The surface in question, on the capsid maturation protease of Moabitevirus, combines a helix, several strands and the loops around them. An 80-residue minibinder is mutated against it, and each mutant is compared with the parent sequence, the best design so far. All structures and effects on binding are computed, and none has been tested by experiment.

Target sequence: MSEHSRVVNEDGTITIFVSKLGVPSKIDGRIYNASEEVIDKFTKDNIGKVVGTFGHPDMTGFVDVADYFKRLEAKDLFNSIGILVDANLKVDEPYLVIEPSKRLKKMVDDNVPFGLGIRAIVIAHSLESNNVLTIEKLIGYDVVTK

Starting binder: MSNKEKAIKMADEFWRIKAKLKKEREYKKGKNKVYEGELSDGRSLTIIQNPKGFLKFILKDKEGNVKIIEPTPSSDFKLQ

Modelled complex:
């Protein structure tokens, strides 16, 4: 409930609560651990920029290594959910503050059910037990439905 | 360049591996393509490509330590 709650702020931005790092995800039950350095870099790199897309990017047909990472880290203006204004991923109820795209604003206004799915590069340390992950790079948050 | 060659080059660039594989296997597992090999330094490299083109890299050293790079969309997130 609270992890995907959203608040429309007076300035027109939207605060969206996201899944807490370091505990089992409500989506897949896996634990995503992140250092303060990883979180700080995410915030520094993404304030004022596109924070994610509607759905995850399509990675089929990439032409080279640079294209793959470009797609993975894409700041896709046409499919953007909005611009990151603020983030606090270090508290018990972590959140993003987003200047929303028209589509995201409409989804929020219409009470469309959705959540923000993490986009990251993660490290697992056991093939048999890959349910505890370390985030090496936090890339963004994408709108996911159903 | 084949998807296998692209994936090996990515492992080299990301993990700075000079990826000369001594033993190679390529097969399907479910909907995924799998590329496996033993690196010249004795580490193993497994690369898994899902139908959406995301790559998962599994590097295992001689001590059994594993480093897995996985782009993480859980594309099936649902609100309860």
């Amino acid at each position: 409930m609270s992890e995907h709650s959203r608040v429309v702020n007076e300035d027109g931005t939207i605060t969206i609560f996201v899944s807490k790092l370091g505990v089992p995800s409500k989506i897949d039950g896996r634990i995503y651990n992140a250092s303060e350095e990883v979180i700080d870099k995410f915030t520094k790199d993404n304030i004022g920029k596109v924070v994610g897309t509607f759905g995850h990017p399509d990675m089929t047909g990439f032409v080279d290594v640079a294209d793959y990472f470009k797609r993975l880290e894409a700041k896709d203006l046409f499919n953007s959910i909005g611009i990151l204004v603020d983030a606090n991923l270090k508290v018990d109820e972590p959140y993003l503050v987003i200047e929303p795209s028209k589509r995201l604003k409409k989804m929020v206004d219409d009470n469309v059910p959705f959540g923000l799915g993490i986009r990251a590069i993660v490290i697992a340390h056991s093939l048999e037990s890959n349910n505890v992950l370390t985030i090496e790079k936090l890339i963004g948050y994408d709108v996911v439905t159903k | 360049m084949s998807n296998k060659e692209k994936a090996i080059k990515m492992a080299d660039e990301f993990w700075r591996i000079k990826a000369k594989l001594k033993k190679e296997r390529e097969y399907k597992k479910g909907k995924n393509k799998v590329y496996e090999g033993e690196l010249s330094d004795g580490r193993s490299l497994t690369i898994i490509q899902n139908p959406k083109g995301f790559l998962k890299f599994i590097l295992k050293d001689k001590e059994g330590n594993v480093k897995i790079i996985e782009p993480t969309p859980s594309s099936d997130f649902k609100l309860q």

Problem: What follows from G to E at position 37, in the binder's second strand?

Solution: The mutation is predicted to be tolerated, without benefit, so the parent stays. The starting binder has no reliable placement on the target, and the added carboxylate finds no lasting partner.

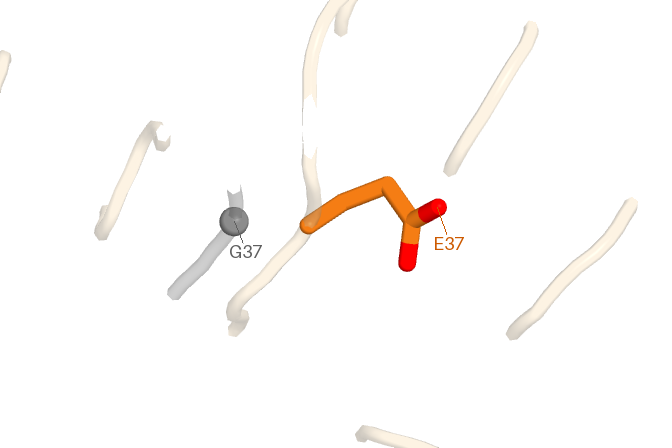
G to E at position 37, old side chain gray and new orange, with no target residue (blue in other close-ups) near enough to draw. Only one of the repeated predictions is pictured each time, with dashes for its possible hydrogen bonds; the discussion ignores those that don't recur across predictions.

Problem: How about F to Y at position 54, in strand four, with F to V at loop position 77?

Solution: The pair is predicted to be tolerated but is not kept. Y54 lies against target P57 and M59 and hydrogen-bonds to the P57 backbone, while V77 makes no consistent contact. Plausible contacts alone need not improve a design.

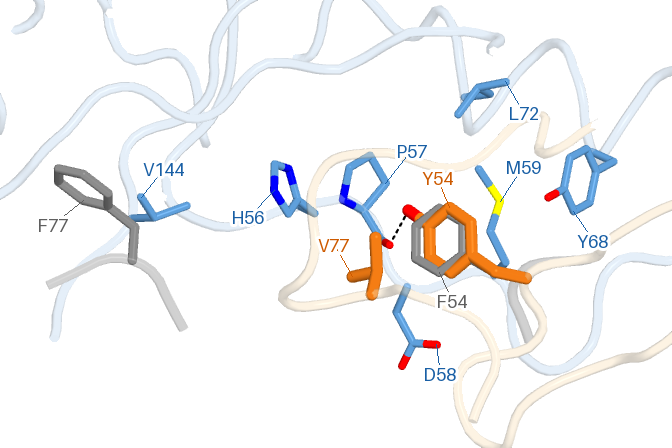
F to Y at position 54 and F to V at position 77, with target P57, M59 and V144.

Problem: Does K to L at position 29, in the first strand, matter?

Solution: The predicted effect is neutral. Trading a charge for a hydrophobic group leaves the binder's placement unresolved and the parent in place.

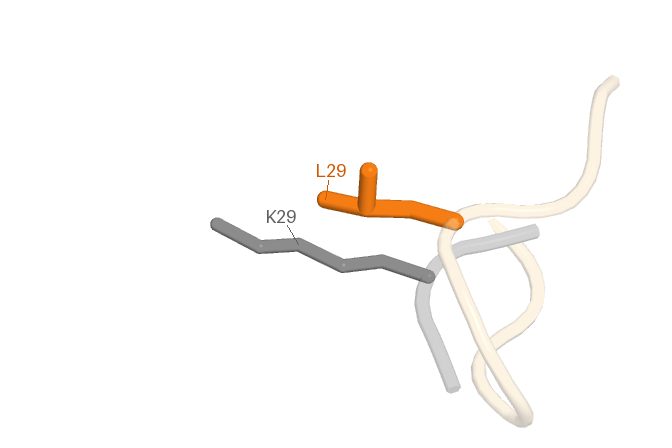
K to L at position 29, with no target residue nearby.

Problem: What of two loop mutations, K to N at position 52 and S to Y at position 74?

Solution: Together they are predicted to be tolerated. N52 forms backbone hydrogen bonds with target M59 and T60, and Y74 rests on and hydrogen-bonds to target R30, yet the mutant does not displace the parent.

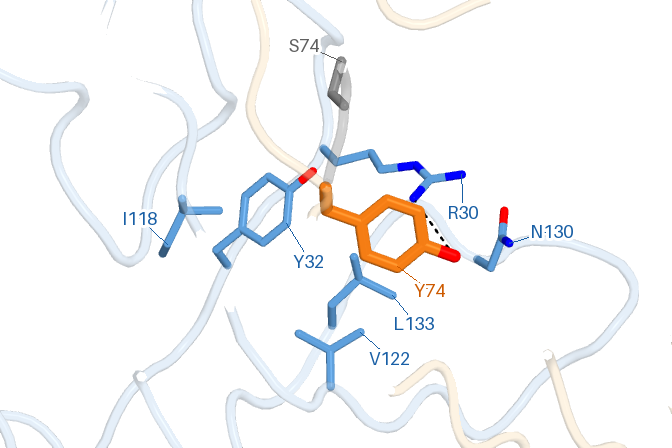
S to Y at position 74 near target R30 and Y32, with the old binder overlaid on the new pose.

Problem: What if E to L at position 70 accompanies F to V at position 77, both in loops?

Solution: No real change is predicted, and neither is retained. L70 meets target V122 through nonpolar packing and a backbone hydrogen bond, while V77 again lacks a stable partner.

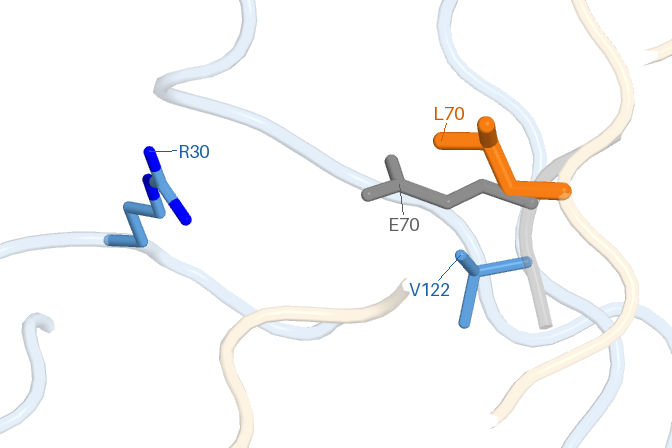
E to L at position 70, with target R30 and V122.

Problem: How does L to A at position 55, in strand four, fare with F to D at position 77?

Solution: This mutant is predicted to be tolerated, and the parent stands. Two large hydrophobic groups go, but neither design docks reliably, so little is learned about their roles.

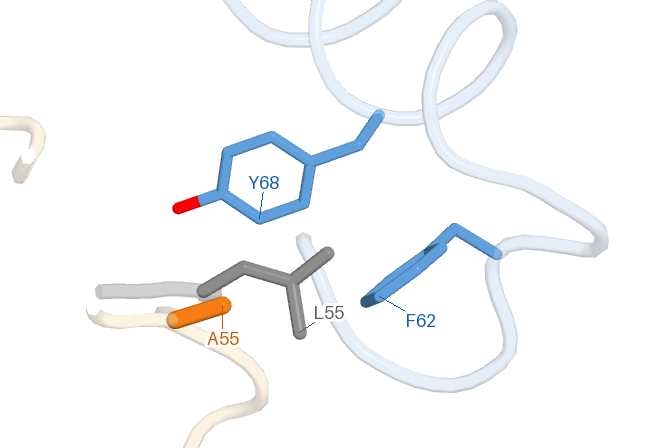
L to A at position 55, with target F62 and Y68.

Problem: What about F to L at position 14, in the helix, plus K to M at position 52?

Solution: The prediction is neutral, so both are left behind. Removing a ring and a charge yields no settled interface.

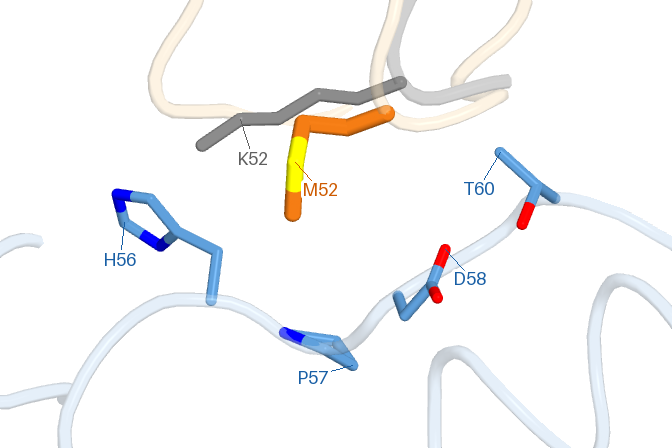
K to M at position 52, with target H56, P57, D58 and T60.

Problem: And K to R at position 52 alone?

Solution: Arginine is predicted to be tolerated but is not adopted. The positive charge remains, as does the uncertain docking.

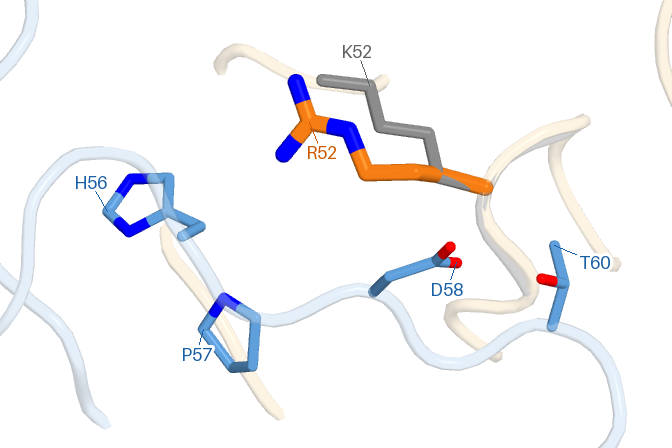
K to R at position 52, with target H56, P57, D58 and T60.

Problem: What comes of K to N at loop position 31?

Solution: It is predicted to be advantageous, and this mutant becomes the parent sequence. The shorter, neutral N31 holds no persistent contact with the target, so contacts do not explain the gain.

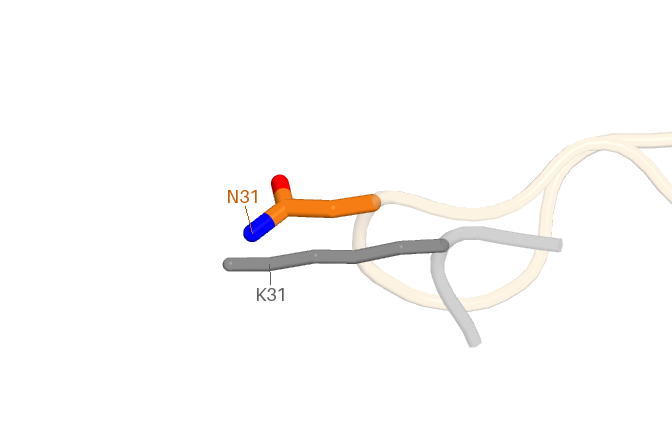
K to N at position 31, with no target residue in range.

Problem: What happens with E to K at position 24 and L to A at position 39, in strands one and two?

Solution: The pair is predicted to be strongly advantageous and joins N31 in the parent sequence. Neither position steadily touches the target before or after. The binder shifts, however, and its N3 now lies against target I123 and hydrogen-bonds to target E136. The charge reversal or smaller side chain may act through the binder's fold, but their effects cannot be separated.

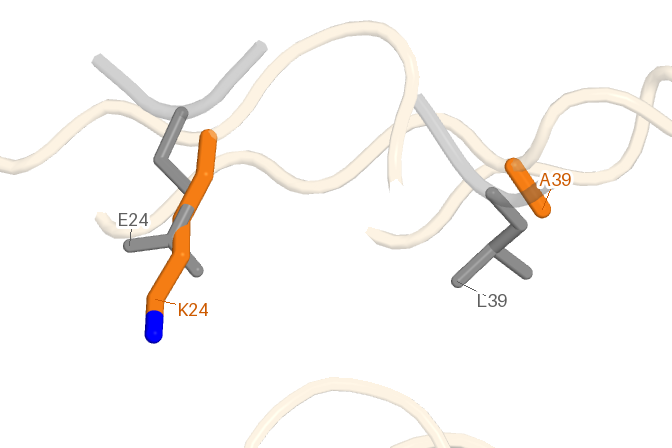
E to K at position 24 and L to A at position 39, with the old binder overlaid on the new pose and no target residue nearby.

Problem: How about K to Q at helix position 4, with K to Y at loop position 78?

Solution: This is predicted to be severely damaging. K4 forms a salt bridge with target E73 and leans on target F69 and I121. Q4 removes a like charge near target K137, but reduces the bridge to a hydrogen bond and loses F69. Y78 gives up a glancing contact with target K146. The lost bridge is a plausible cause, though not isolated.

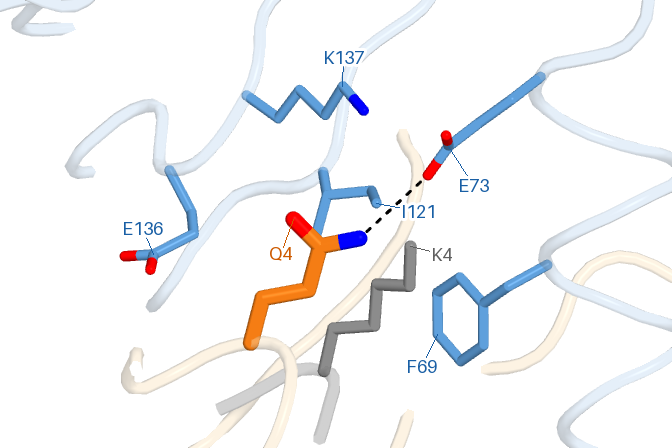
K to Q at position 4, with target F69, E73, I121 and K137.

Problem: What of K to L at position 67, in strand five, with P to G at loop position 73?

Solution: The mutant is predicted to be damaging. K67 lies along target H125 and hydrogen-bonds to it, whereas nonpolar L67 meets target I123. P73 grazes target H56, and the more flexible G73 grazes target D28 and Y32. The binder moves, and its I68 and I69 lose packing on target S126 and I123, respectively.

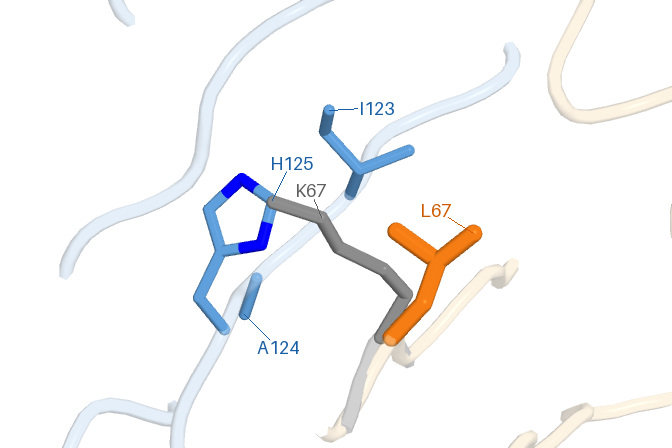
K to L at position 67, with target I123, A124 and H125.

Problem: What does P to I at position 73 do alone?

Solution: It is predicted to be highly damaging. Isoleucine engages target H56 more fully, but binder F57 loses target Y68 and binder K67 loses target H125. Proline's rigid ring may hold the loop in a shape that supports those contacts.

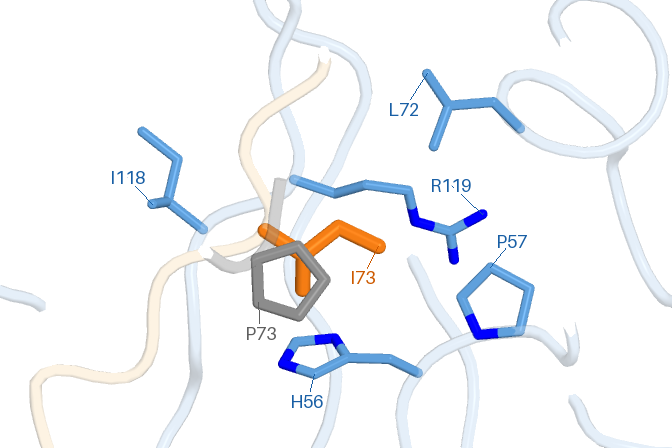
P to I at position 73, with target H56, P57 and L72.

Problem: Where does F to G at position 54, with L to F at loop position 79, lead?

Solution: Heavy damage is predicted. The F54 ring nestles among target H56, P57, M59 and L72, while glycine only brushes target M59 and Y68. Position 79 exchanges target F114 for T145 and K146. Lost hydrophobic packing at either site could be responsible.

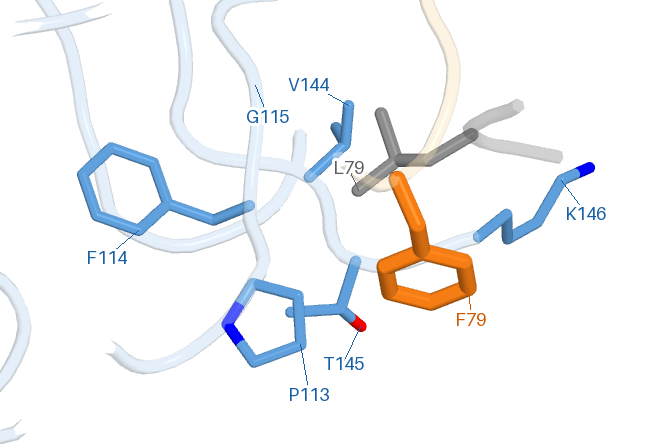
L to F at position 79, with target F114, T145 and K146.

Problem: What if I to E at position 68, in strand five, joins F to L at position 77?

Solution: The combination is predicted to be very damaging, and reliable docking disappears. In the parent, I68 sits against target A124, S126 and L127, and F77 against target V144. A carboxylate probably suits the largely nonpolar patch poorly, though the missing ring may also count.

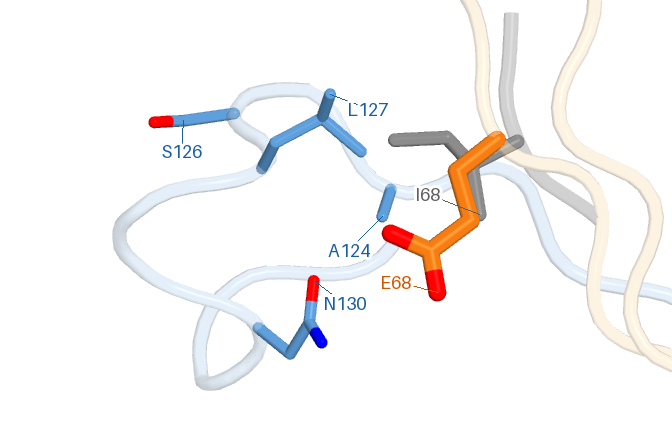
I to E at position 68, with target A124, S126 and L127.

Problem: And F to W at position 77 by itself?

Solution: Tryptophan is predicted to be strongly damaging. It keeps target V144 and adds target I27, T145 and K146, but binder K67 loses its hydrogen bond to target H125. The larger ring may disturb this parent's fit. The earlier tolerance of valine and aspartate comes from a parent with no settled fit to lose.

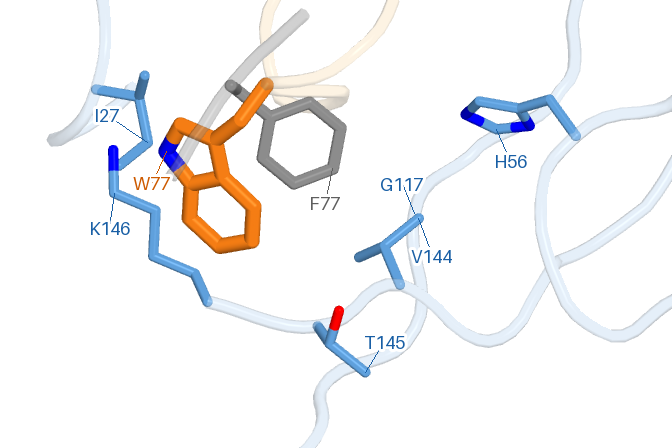
F to W at position 77, with target I27, V144, T145 and K146.

Problem: How do L to A at position 55 and I to V at position 68 fare together?

Solution: They are predicted to be severely damaging. A55 still reaches target F62 and Y68, and V68 keeps target A124 but loses S126 and L127. The binder shifts, its D12 and W15 gaining contacts as its N3 leaves target I123 and E136. The shorter side chains may no longer support the parent's placement.

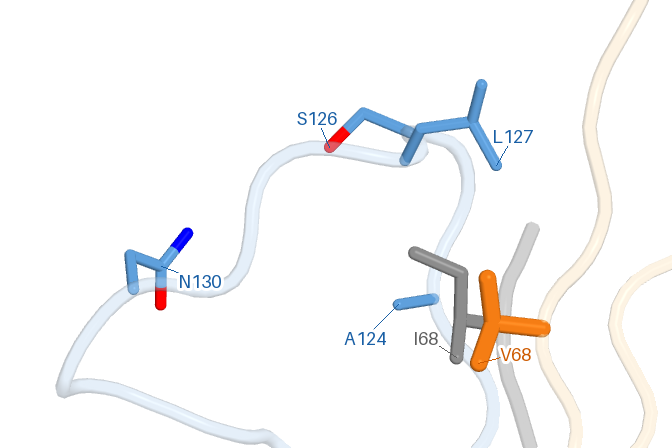
I to V at position 68, with target A124, S126 and L127.

Problem: What results from R to M at helix position 16, with I to L at position 68?

Solution: The prediction is highly damaging, with no dependable docking. Methionine cannot replace the salt bridge from R16 to target D64, and leucine branches differently from the isoleucine beside target A124. Either could matter.

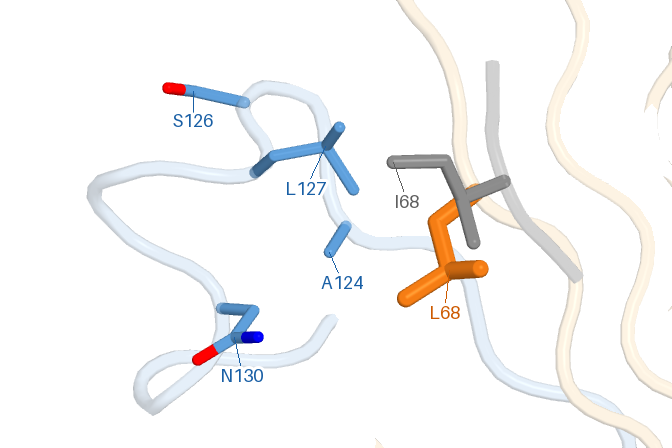
I to L at position 68, with target A124, S126 and L127.

The best design overall carries K to N at position 31, E to K at position 24 and L to A at position 39. It is predicted to be far better than the start, with a confidently modeled interface, although none of these residues steadily contacts the target.

Final binder: MSNKEKAIKMADEFWRIKAKLKKKREYKKGNNKVYEGEASDGRSLTIIQNPKGFLKFILKDKEGNVKIIEPTPSSDFKLQ

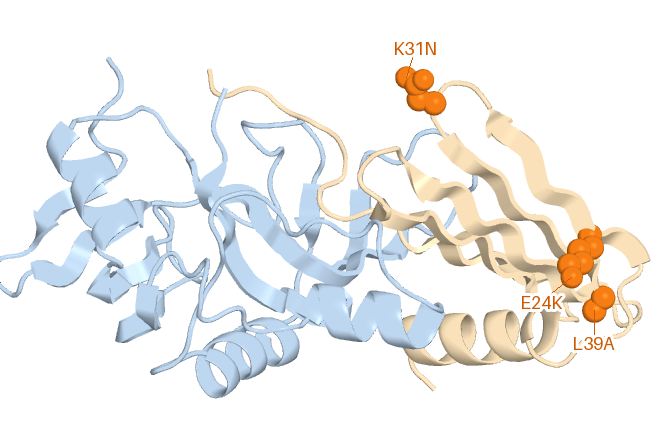
The final complex, target pale blue and binder pale orange, with side chains that differ from the start as orange spheres.

The predictions favor a hydrophobic face over the target's helix and adjoining loop. Binder I8, A11, L55 and F57 cover the patch formed by target F62, V65, Y68 and F69, and an aromatic ring at binder position 54 lies beside target P57 and M59. Positive side chains at binder positions 4 and 16 pair with target E73 and D64, while binder N3 offers hydrogen bonds to target E136.

Along target residues 120 to 127, the models favor backbone hydrogen bonds from binder positions 68 and 70, with lysine at 67 and isoleucine at 68. The binder's tail does best with proline at 73, phenylalanine at 77 and leucine at 79. Much of this evidence comes from paired mutations, but it argues against neutralizing the salt bridges, trimming the hydrophobic face, reshaping position 68, or enlarging tail residues to gain local contacts at the expense of the wider interface.